The target is the bacterial Fe-S assembly protein IscX.

Target sequence: MTEALYWDASYAVAKRLMTLYPDVDLETVTLRMIYNWVIALPEFQDDPQLANDELLEAIYQEWYEERNPL

Starting nanobody, numbered sequentially along the chain: QVQLQESGGGLVQPGGSLRLSCAASGFRLSLLAMSWVRQAPGEGREWVSGIDTDEDRTDYADSVKGRFTIARDNVKNTLYLLMDSLKSDDTAVYYCAKLSFGGEMSDLSAVTSWGQGTQVTVSS

Co-folded model of the target and the binder:
């Protein structure tokens, strides 16, 4: 199993962020915060310049859903 | 299914006030920057005001500084434009706009979604 993370691996990225920032209040999270956290991950192997709204919003949504499972 | 729905426009006398609302759905307003843009009859779109996520920093076009106030309510997921000291030059359709990640708030090409607009008419 690879540890490498890419922008479009939204679920894996969200799970990693949850592990690192378990106390963060999702009501205060912005796309800029997600961007900065992801590019700082040692496992992140994608191009930082490829980030966009859809990719970052998908990571947020996976993080939100994992905290609030249906 | 991002949707932006403006309301609060109407007919008002010069010197009057209005509060515009923009109800957002399909995304959270707190995630990214938002702006108000207006279009007068026969004119191009003119950026009016923006609000950023960094400490809710706000900025205004020179033509509205000191008269307009942008605000957002993250609980209601609603963006506001409080307009005071209205002039006939403020007559326009006012649009709520969702900005792209990394886009400058005054850059109209950075808008990814628009509302349908609300008409503001300032007439003596």
């Amino acid at each position: 199993m690879t540890e490498a993370l890419y922008w479009d691996a939204s679920y894996a990225v969200a799970k990693r962020l949850m592990t690192l920032y378990p106390d963060v209040d999702l009501e205060t999270v912005t796309l800029r915060m997600i961007y900065n956290w992801v590019i700082a991950l040692p496992e992140f192997q994608d191009d930082p310049q490829l980030a966009n709204d859809e990719l970052l919003e998908a990571i947020y949504q996976e993080w939100y859903e994992e905290r609030n499972p249906l | 299914q991002v949707q932006l729905q403006e309301s609060g426009g109407g007919l008002v006398q010069p010197g009057g006030s209005l509060r515009l609302s923009c109800a957002a759905s399909g995304f959270r307003l707190s995630l990214l920057a938002m702006s108000w843009v207006r279009q007068a009859p026969g004119e191009g779109r003119e950026w009016v005001s923006g609000i950023d996520t960094d400490e809710d920093r706000t900025d205004y076009a020179d033509s509205v500084k000191g008269r307009f106030t942008i605000a957002r309510d993250n609980v209601k997921n609603t963006l506001y434009l409080l307009m005071d000291s209205l002039k006939s030059d403020d007559t326009a359709v006012y649009y709520c706009a969702k900005l792209s990640f990394g886009g400058e708030m005054s850059d109209l090409s950075a808008v990814t979604s628009w509302g349908q607009g609300t008409q503001v008419t300032v007439s003596s």

All structures and binding outcomes below are computed, with each outcome judged from a predicted interface rather than measured.

## Design 1: L31→W/F101→L

The starting nanobody is the first template. Its L31, in CDR1, lies against target T30, L31 and Y60, while its F101, in CDR3, contacts target L31, R32, Y35, D53 and L56. The L31→W/F101→L variant is predicted to bind less tightly than the template, which is retained. No reliable complex emerges, so any effect of added bulk at 31 cannot be separated from loss of the ring at 101.

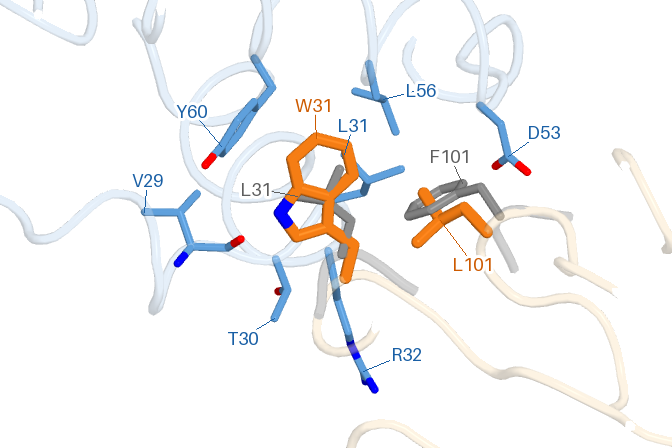
Binder L31→W/F101→L near target T30, L31, R32, L56 and Y60, with old side chains gray, new ones orange and target residues blue. The close-ups each come from a single predicted structure, whose polar contacts are dashed; only those that persist from model to model count as bonds in the text.

## Design 2: R28→N/T53→N

Binder R28 forms a salt bridge with target E27 and rests on Y60, and binder T53, in CDR2, contacts target T30. In the prediction, R28→N/T53→N makes little difference to binding, and the template stands. N28 only grazes target Y60, while N53 still meets T30. The lost salt bridge therefore appears dispensable.

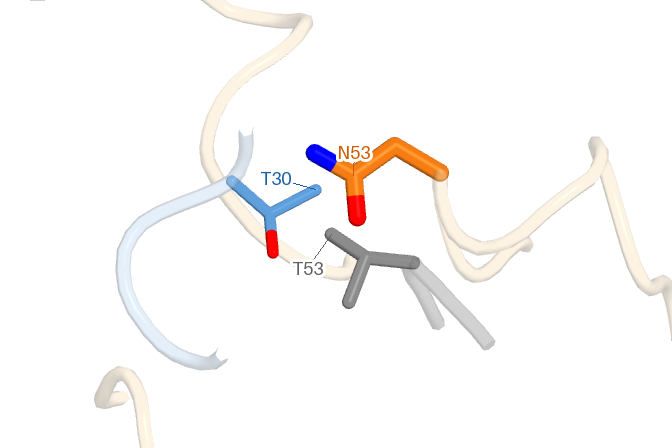
Binder T53→N beside target T30.

## Design 3: L31→Y/F101→W

L31→Y/F101→W enlarges two binder side chains that both touch target L31, the first also reaching Y60 and the second Y35 and L56. The model suggests that affinity is higher than before, and this design becomes the template.

Both residues keep their earlier contacts. Y31 adds target E57, W101 adds target N52 and a backbone hydrogen bond to R32, and binder S100 gains a hydrogen bond to target D53. The larger aromatic groups plausibly cover this partly hydrophobic surface more fully, although neither substitution is isolated.

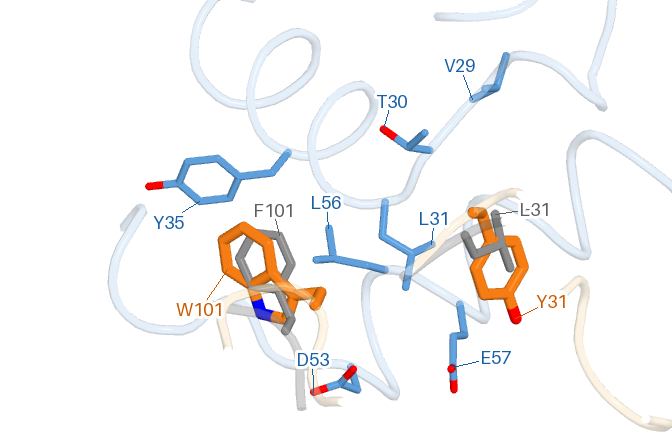
Binder L31→Y/F101→W with target T30, L31, Y35, D53, L56 and E57.

## Design 4: Y31→F/T53→I/G103→E

Binder Y31 contacts target T30, L31, E57 and Y60, T53 meets target T30, and G103 brushes target R32. The Y31→F/T53→I/G103→E variant's predicted affinity sinks far below the template's, and it is discarded. Its placement on the target is too uncertain to supply an explanation. Replacing a flexible glycine could strain CDR3, but the lost hydroxyls might also matter.

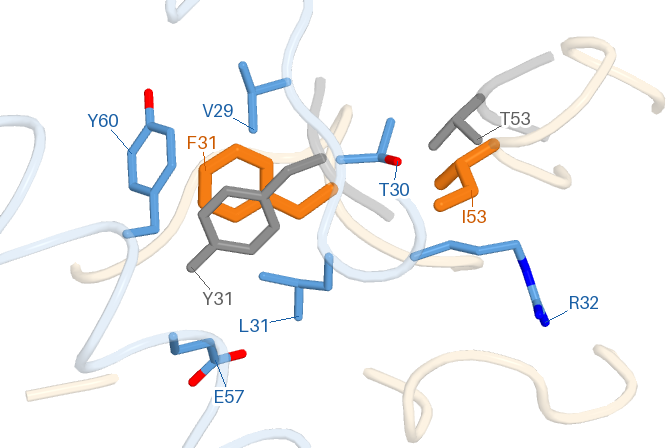
Binder Y31→F/T53→I near target T30, L31, R32, E57 and Y60.

## Design 5: S30→D/Y31→R

Binder S30 hydrogen-bonds to target E27, and Y31 covers the patch around target L31 and Y60. S30→D/Y31→R is expected to weaken binding greatly and is not kept. The model finds no dependable binding mode. Aspartate may repel target E27, and arginine may suit the largely nonpolar patch poorly.

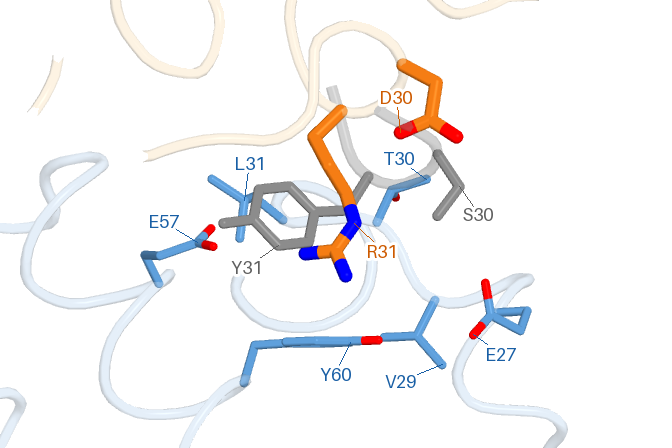
Binder S30→D/Y31→R with target E27, L31, E57 and Y60.

## Design 6: L32→V/G102→D

Binder L32 makes only glancing contact with target L31, D53 and E57, as G102 does with target R32. The L32→V/G102→D variant is predicted to bind more tightly than the template and replaces it.

V32 settles against target L31, D102 makes a backbone hydrogen bond to target R32, and binder K98 gains a salt bridge with target D53. Target R32 loses its salt bridge with binder D52 and its backbone bond with W101, and binder S100 releases target D53. The shorter valine may fit more snugly, though either substitution could drive the gain.

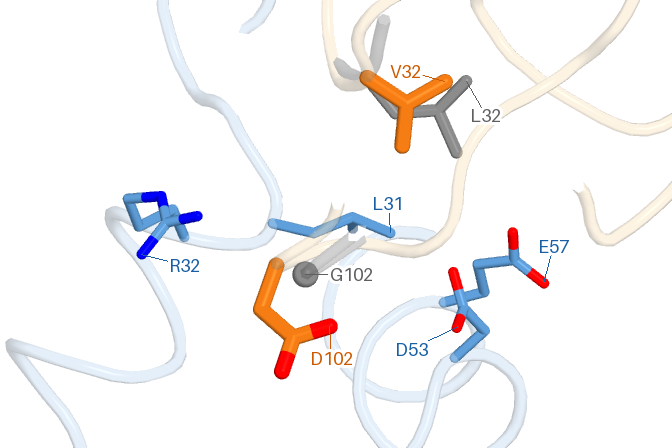
Binder L32→V/G102→D beside target L31, R32, D53 and E57.

## Design 7: R28→Y/Y31→S/L99→N

Binder R28 engages target E27 and Y60, Y31 spans target T30, L31, E57 and Y60, and L99 skims target D53. As modelled, R28→Y/Y31→S/L99→N makes the nanobody bind far worse, so the template is unchanged.

Y28 lies against target Y60 and Y64 without the salt bridge, and N99 remains marginal. S31 keeps the backbone-to-backbone hydrogen bond with target L31 but loses T30 and E57. Serine may be too small here, although the other substitutions could contribute.

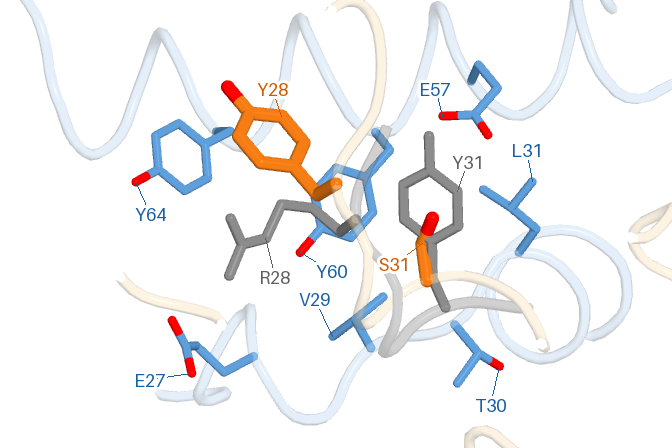
Binder R28→Y/Y31→S with target E27, T30, L31, Y60 and Y64.

## Design 8: Y31→F/D102→L

Y31→F/D102→L removes the hydroxyl from binder Y31, whose contacts include target T30 and E57, and the charge from D102, which bonds to target R32. The model suggests that this leaves affinity lower, and the template stays.

L102 preserves the backbone bond, and binder W101 regains its own to R32. F31 retains target L31 and Y60 but loses T30 and E57. That reduced coverage may explain the decline, as may the removal of a negative charge near R32.

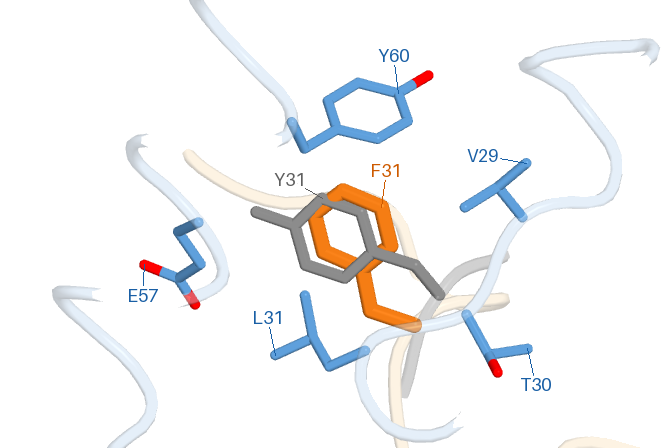
Binder Y31→F near target T30, L31, E57 and Y60.

## Design 9: V32→L/S100→D

Binder V32 rests on target L31, and S100 lightly contacts target D53. The V32→L/S100→D variant's computed affinity falls below the template's, and it is set aside.

L32 only brushes target L31 and E57, and D100 places a negative charge beside target D53. Target R32 regains its salt bridge with binder D52 and trades its backbone bond from D102 to G103. Charge repulsion and looser packing are both plausible causes.

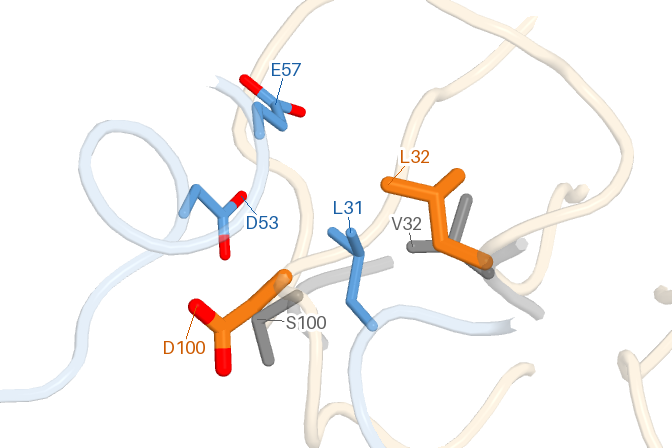
Binder V32→L/S100→D with target L31, D53 and E57.

## Design 10: Y31→L/V32→T

Binder Y31 and V32 both contact target L31, with Y31 extending to T30, E57 and Y60. Y31→L/V32→T is expected to leave binding about unchanged, and the template is kept. Binder L31 retains all of these contacts except E57, and T32 still meets target L31. Position 31 apparently needs no ring, and threonine probably mimics valine's branched shape.

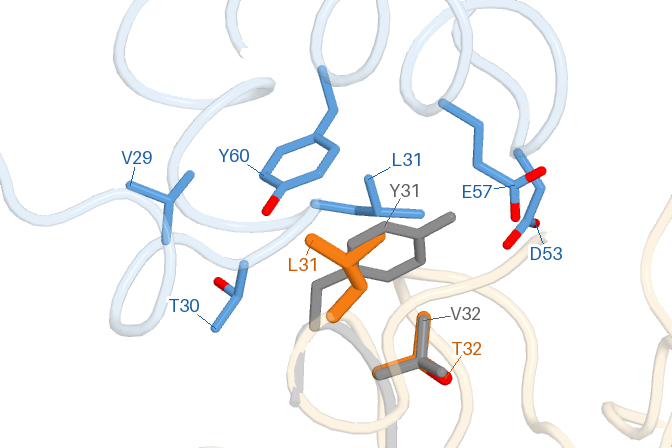
Binder Y31→L/V32→T beside target T30, L31, E57 and Y60.

## Design 11: V32→S/W101→F

Binder V32 touches target L31, and W101 lies among target L31, R32, Y35, N52, D53 and L56. The V32→S/W101→F variant is predicted to bind about as tightly as the template, which remains in place.

S32 has no persistent contact. F101 occupies much the same site, adds target A51 and takes over the backbone bond to R32 from binder D102. Phenylalanine thus seems an adequate ring in this setting, and packing at 32 appears nonessential.

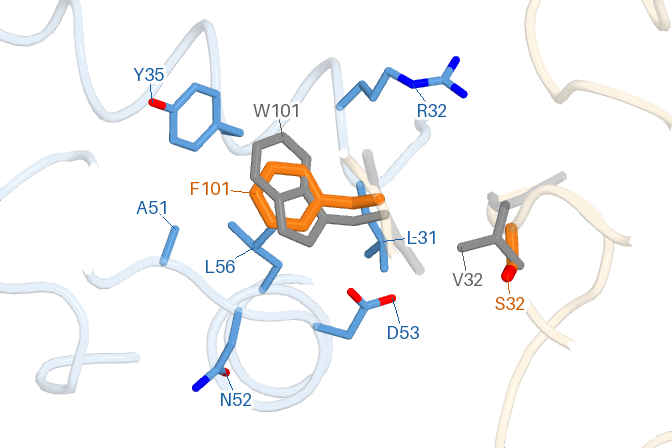
Binder V32→S/W101→F among target L31, R32, Y35, A51, D53 and L56.

## Design 12: Y31→L/V32→L/W101→L

Y31→L/V32→L/W101→L puts leucine at three binder positions that contact target L31, with W101 also reaching Y35 and L56. In the model, this makes binding far worse, and the design is dropped. No trustworthy pose is obtained. Because the starting nanobody accommodates leucine at both 31 and 32, loss of the ring at 101 is the likeliest cause.

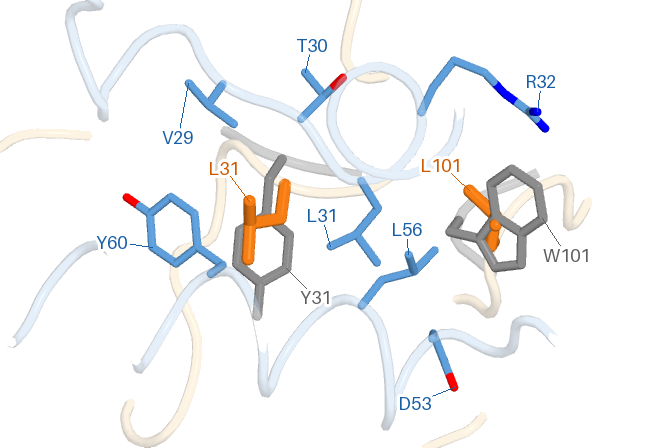
Binder Y31→L/W101→L near target T30, L31, R32, L56 and Y60.

## Design 13: T53→A/L99→Y/G103→R

Binder T53 contacts target T30, while L99 and G103 graze target D53 and R32, respectively. The model suggests that T53→A/L99→Y/G103→R leaves affinity much lower, so the template holds.

These contacts persist and binder S100 gains a hydrogen bond to target D53, so the contacts do not explain the drop. Arginine near target R32, or an altered CDR3 shape, might be responsible.

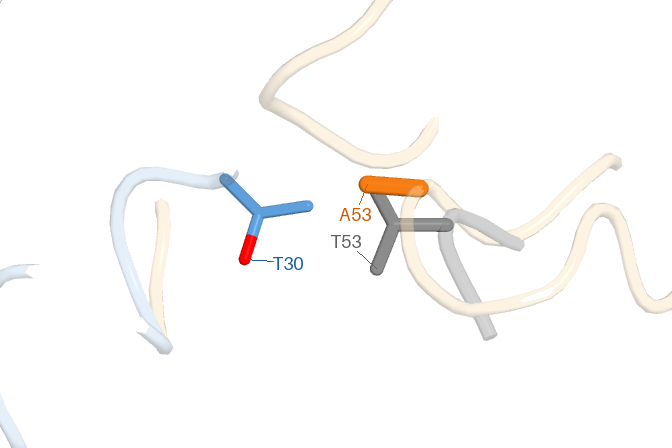
Binder T53→A beside target T30.

## Design 14: F27→K/S100→H/W101→H

Binder F27 has no stable target contact, S100 skims target D53, and W101 fills the site around target L31, Y35 and L56. The F27→K/S100→H/W101→H variant's predicted affinity drops far below the template's, and it is not adopted. The complex cannot be modelled with confidence. Histidine may be too small and polar at 101, and lysine at 27 could disturb CDR1.

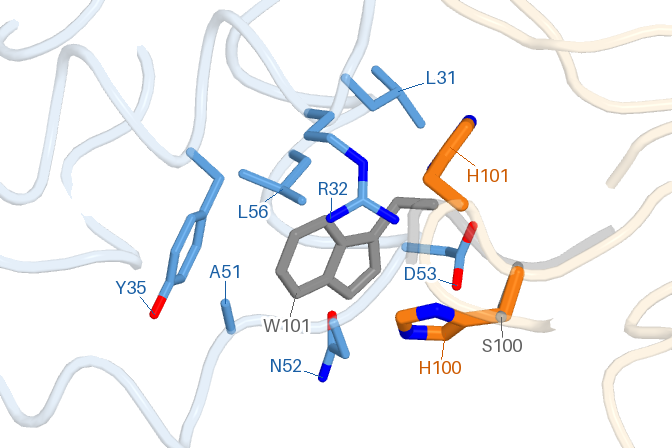
Binder S100→H/W101→H, laid onto the template's pose, with target L31, R32, Y35, D53 and L56.

## Design 15: Y31→R/W101→Y

Binder Y31 and W101 share target L31 and also contact Y60 and Y35, respectively. Y31→R/W101→Y is expected to weaken binding sharply, leaving the template as it is. The variant has no reliable pose. Arginine at 31 also accompanies the large loss in design 5, which makes it suspect, but a cost from tyrosine at 101 cannot be excluded.

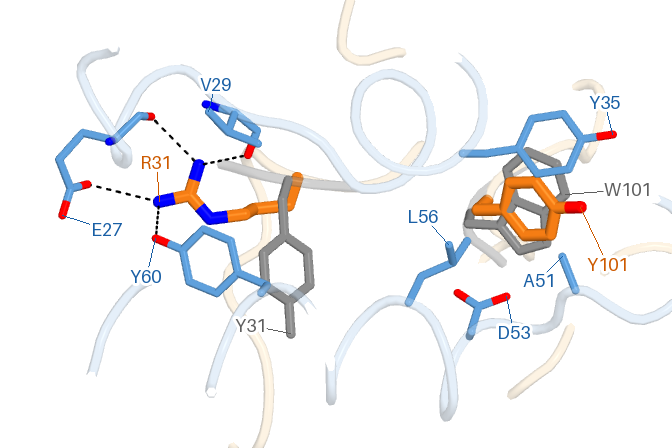
Binder Y31→R/W101→Y near target E27, Y35, D53, L56 and Y60.

## Design 16: L29→I/Y31→L/L99→I

Binder L29 makes no lasting target contact, Y31 meets target T30, L31, E57 and Y60, and L99 brushes target D53. The L29→I/Y31→L/L99→I variant is predicted to bind more tightly and becomes the template.

Neither isoleucine adds contacts, and binder L31 keeps all but E57. The backbone bond to target R32 passes from binder D102 to W101, and binder R28 loses its salt bridge with target E27. These shifts do not readily explain the gain. Since leucine at 31 accompanies a neutral result in design 10, the isoleucines may help indirectly by shaping the loops.

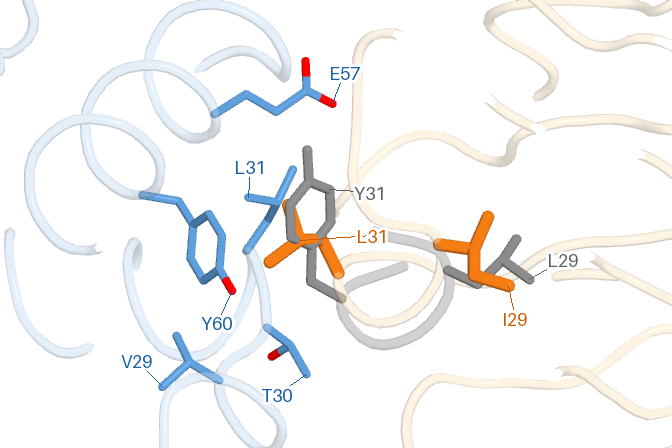
Binder L29→I/Y31→L with target T30, L31, E57 and Y60.

## Design 17: R57→K/W101→L

Binder R57 has no consistent target contact, whereas W101 lies against target L31, R32, Y35, N52, D53 and L56. As computed, R57→K/W101→L makes the nanobody bind far worse, and the template is retained. No convincing complex is found. As R57→K is conservative and outside the contact surface, the loss probably reflects leucine's inability to replace a broad aromatic ring.

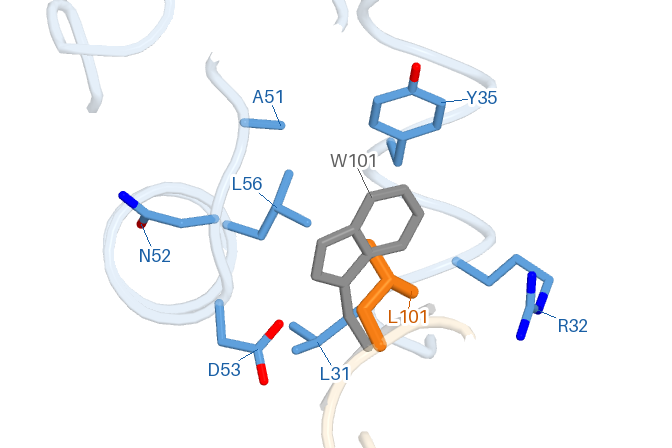
Binder W101→L among target L31, R32, Y35, N52, D53 and L56.

## Resulting binder and target preferences

The best design overall is design 16, which differs from the start by L29→I/L32→V/L99→I/F101→W/G102→D. It is predicted to bind far better than the starting nanobody, with moderate confidence in the modelled interface.

Final sequence: QVQLQESGGGLVQPGGSLRLSCAASGFRISLVAMSWVRQAPGEGREWVSGIDTDEDRTDYADSVKGRFTIARDNVKNTLYLLMDSLKSDDTAVYYCAKISWDGEMSDLSAVTSWGQGTQVTVSS

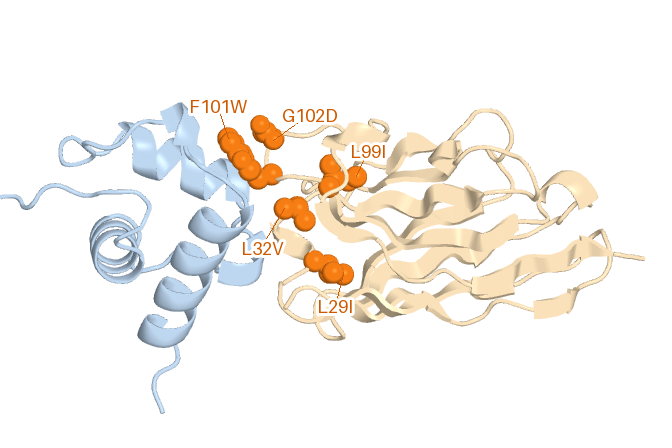
The whole final complex, with the target pale blue, the binder pale orange and side chains that differ from the start as orange spheres.

The predictions favor an interface carried by binder positions 101 and 31, both of which contact target L31. Position 101 suits tryptophan or phenylalanine, lying against target Y35 and L56 and making backbone hydrogen bonds to R32 and D53. Position 31 suits leucine or tyrosine, which reach both target T30 and Y60 while pairing backbone to backbone with target L31.

In support, binder K98 pairs with the acidic target residues D53 and E57, and a compact residue such as valine suits position 32. Binder R28 and T53 contact target Y60 and T30 but tolerate asparagine.

Designs with leucine or histidine at 101, with arginine, serine, phenylalanine or tryptophan at 31, or with a charged replacement for G103 all fare worse in the predictions. So do those with aspartate at 30 or 100, near target E27 and D53. These choices are best avoided, with the caution that each is tested only alongside other substitutions.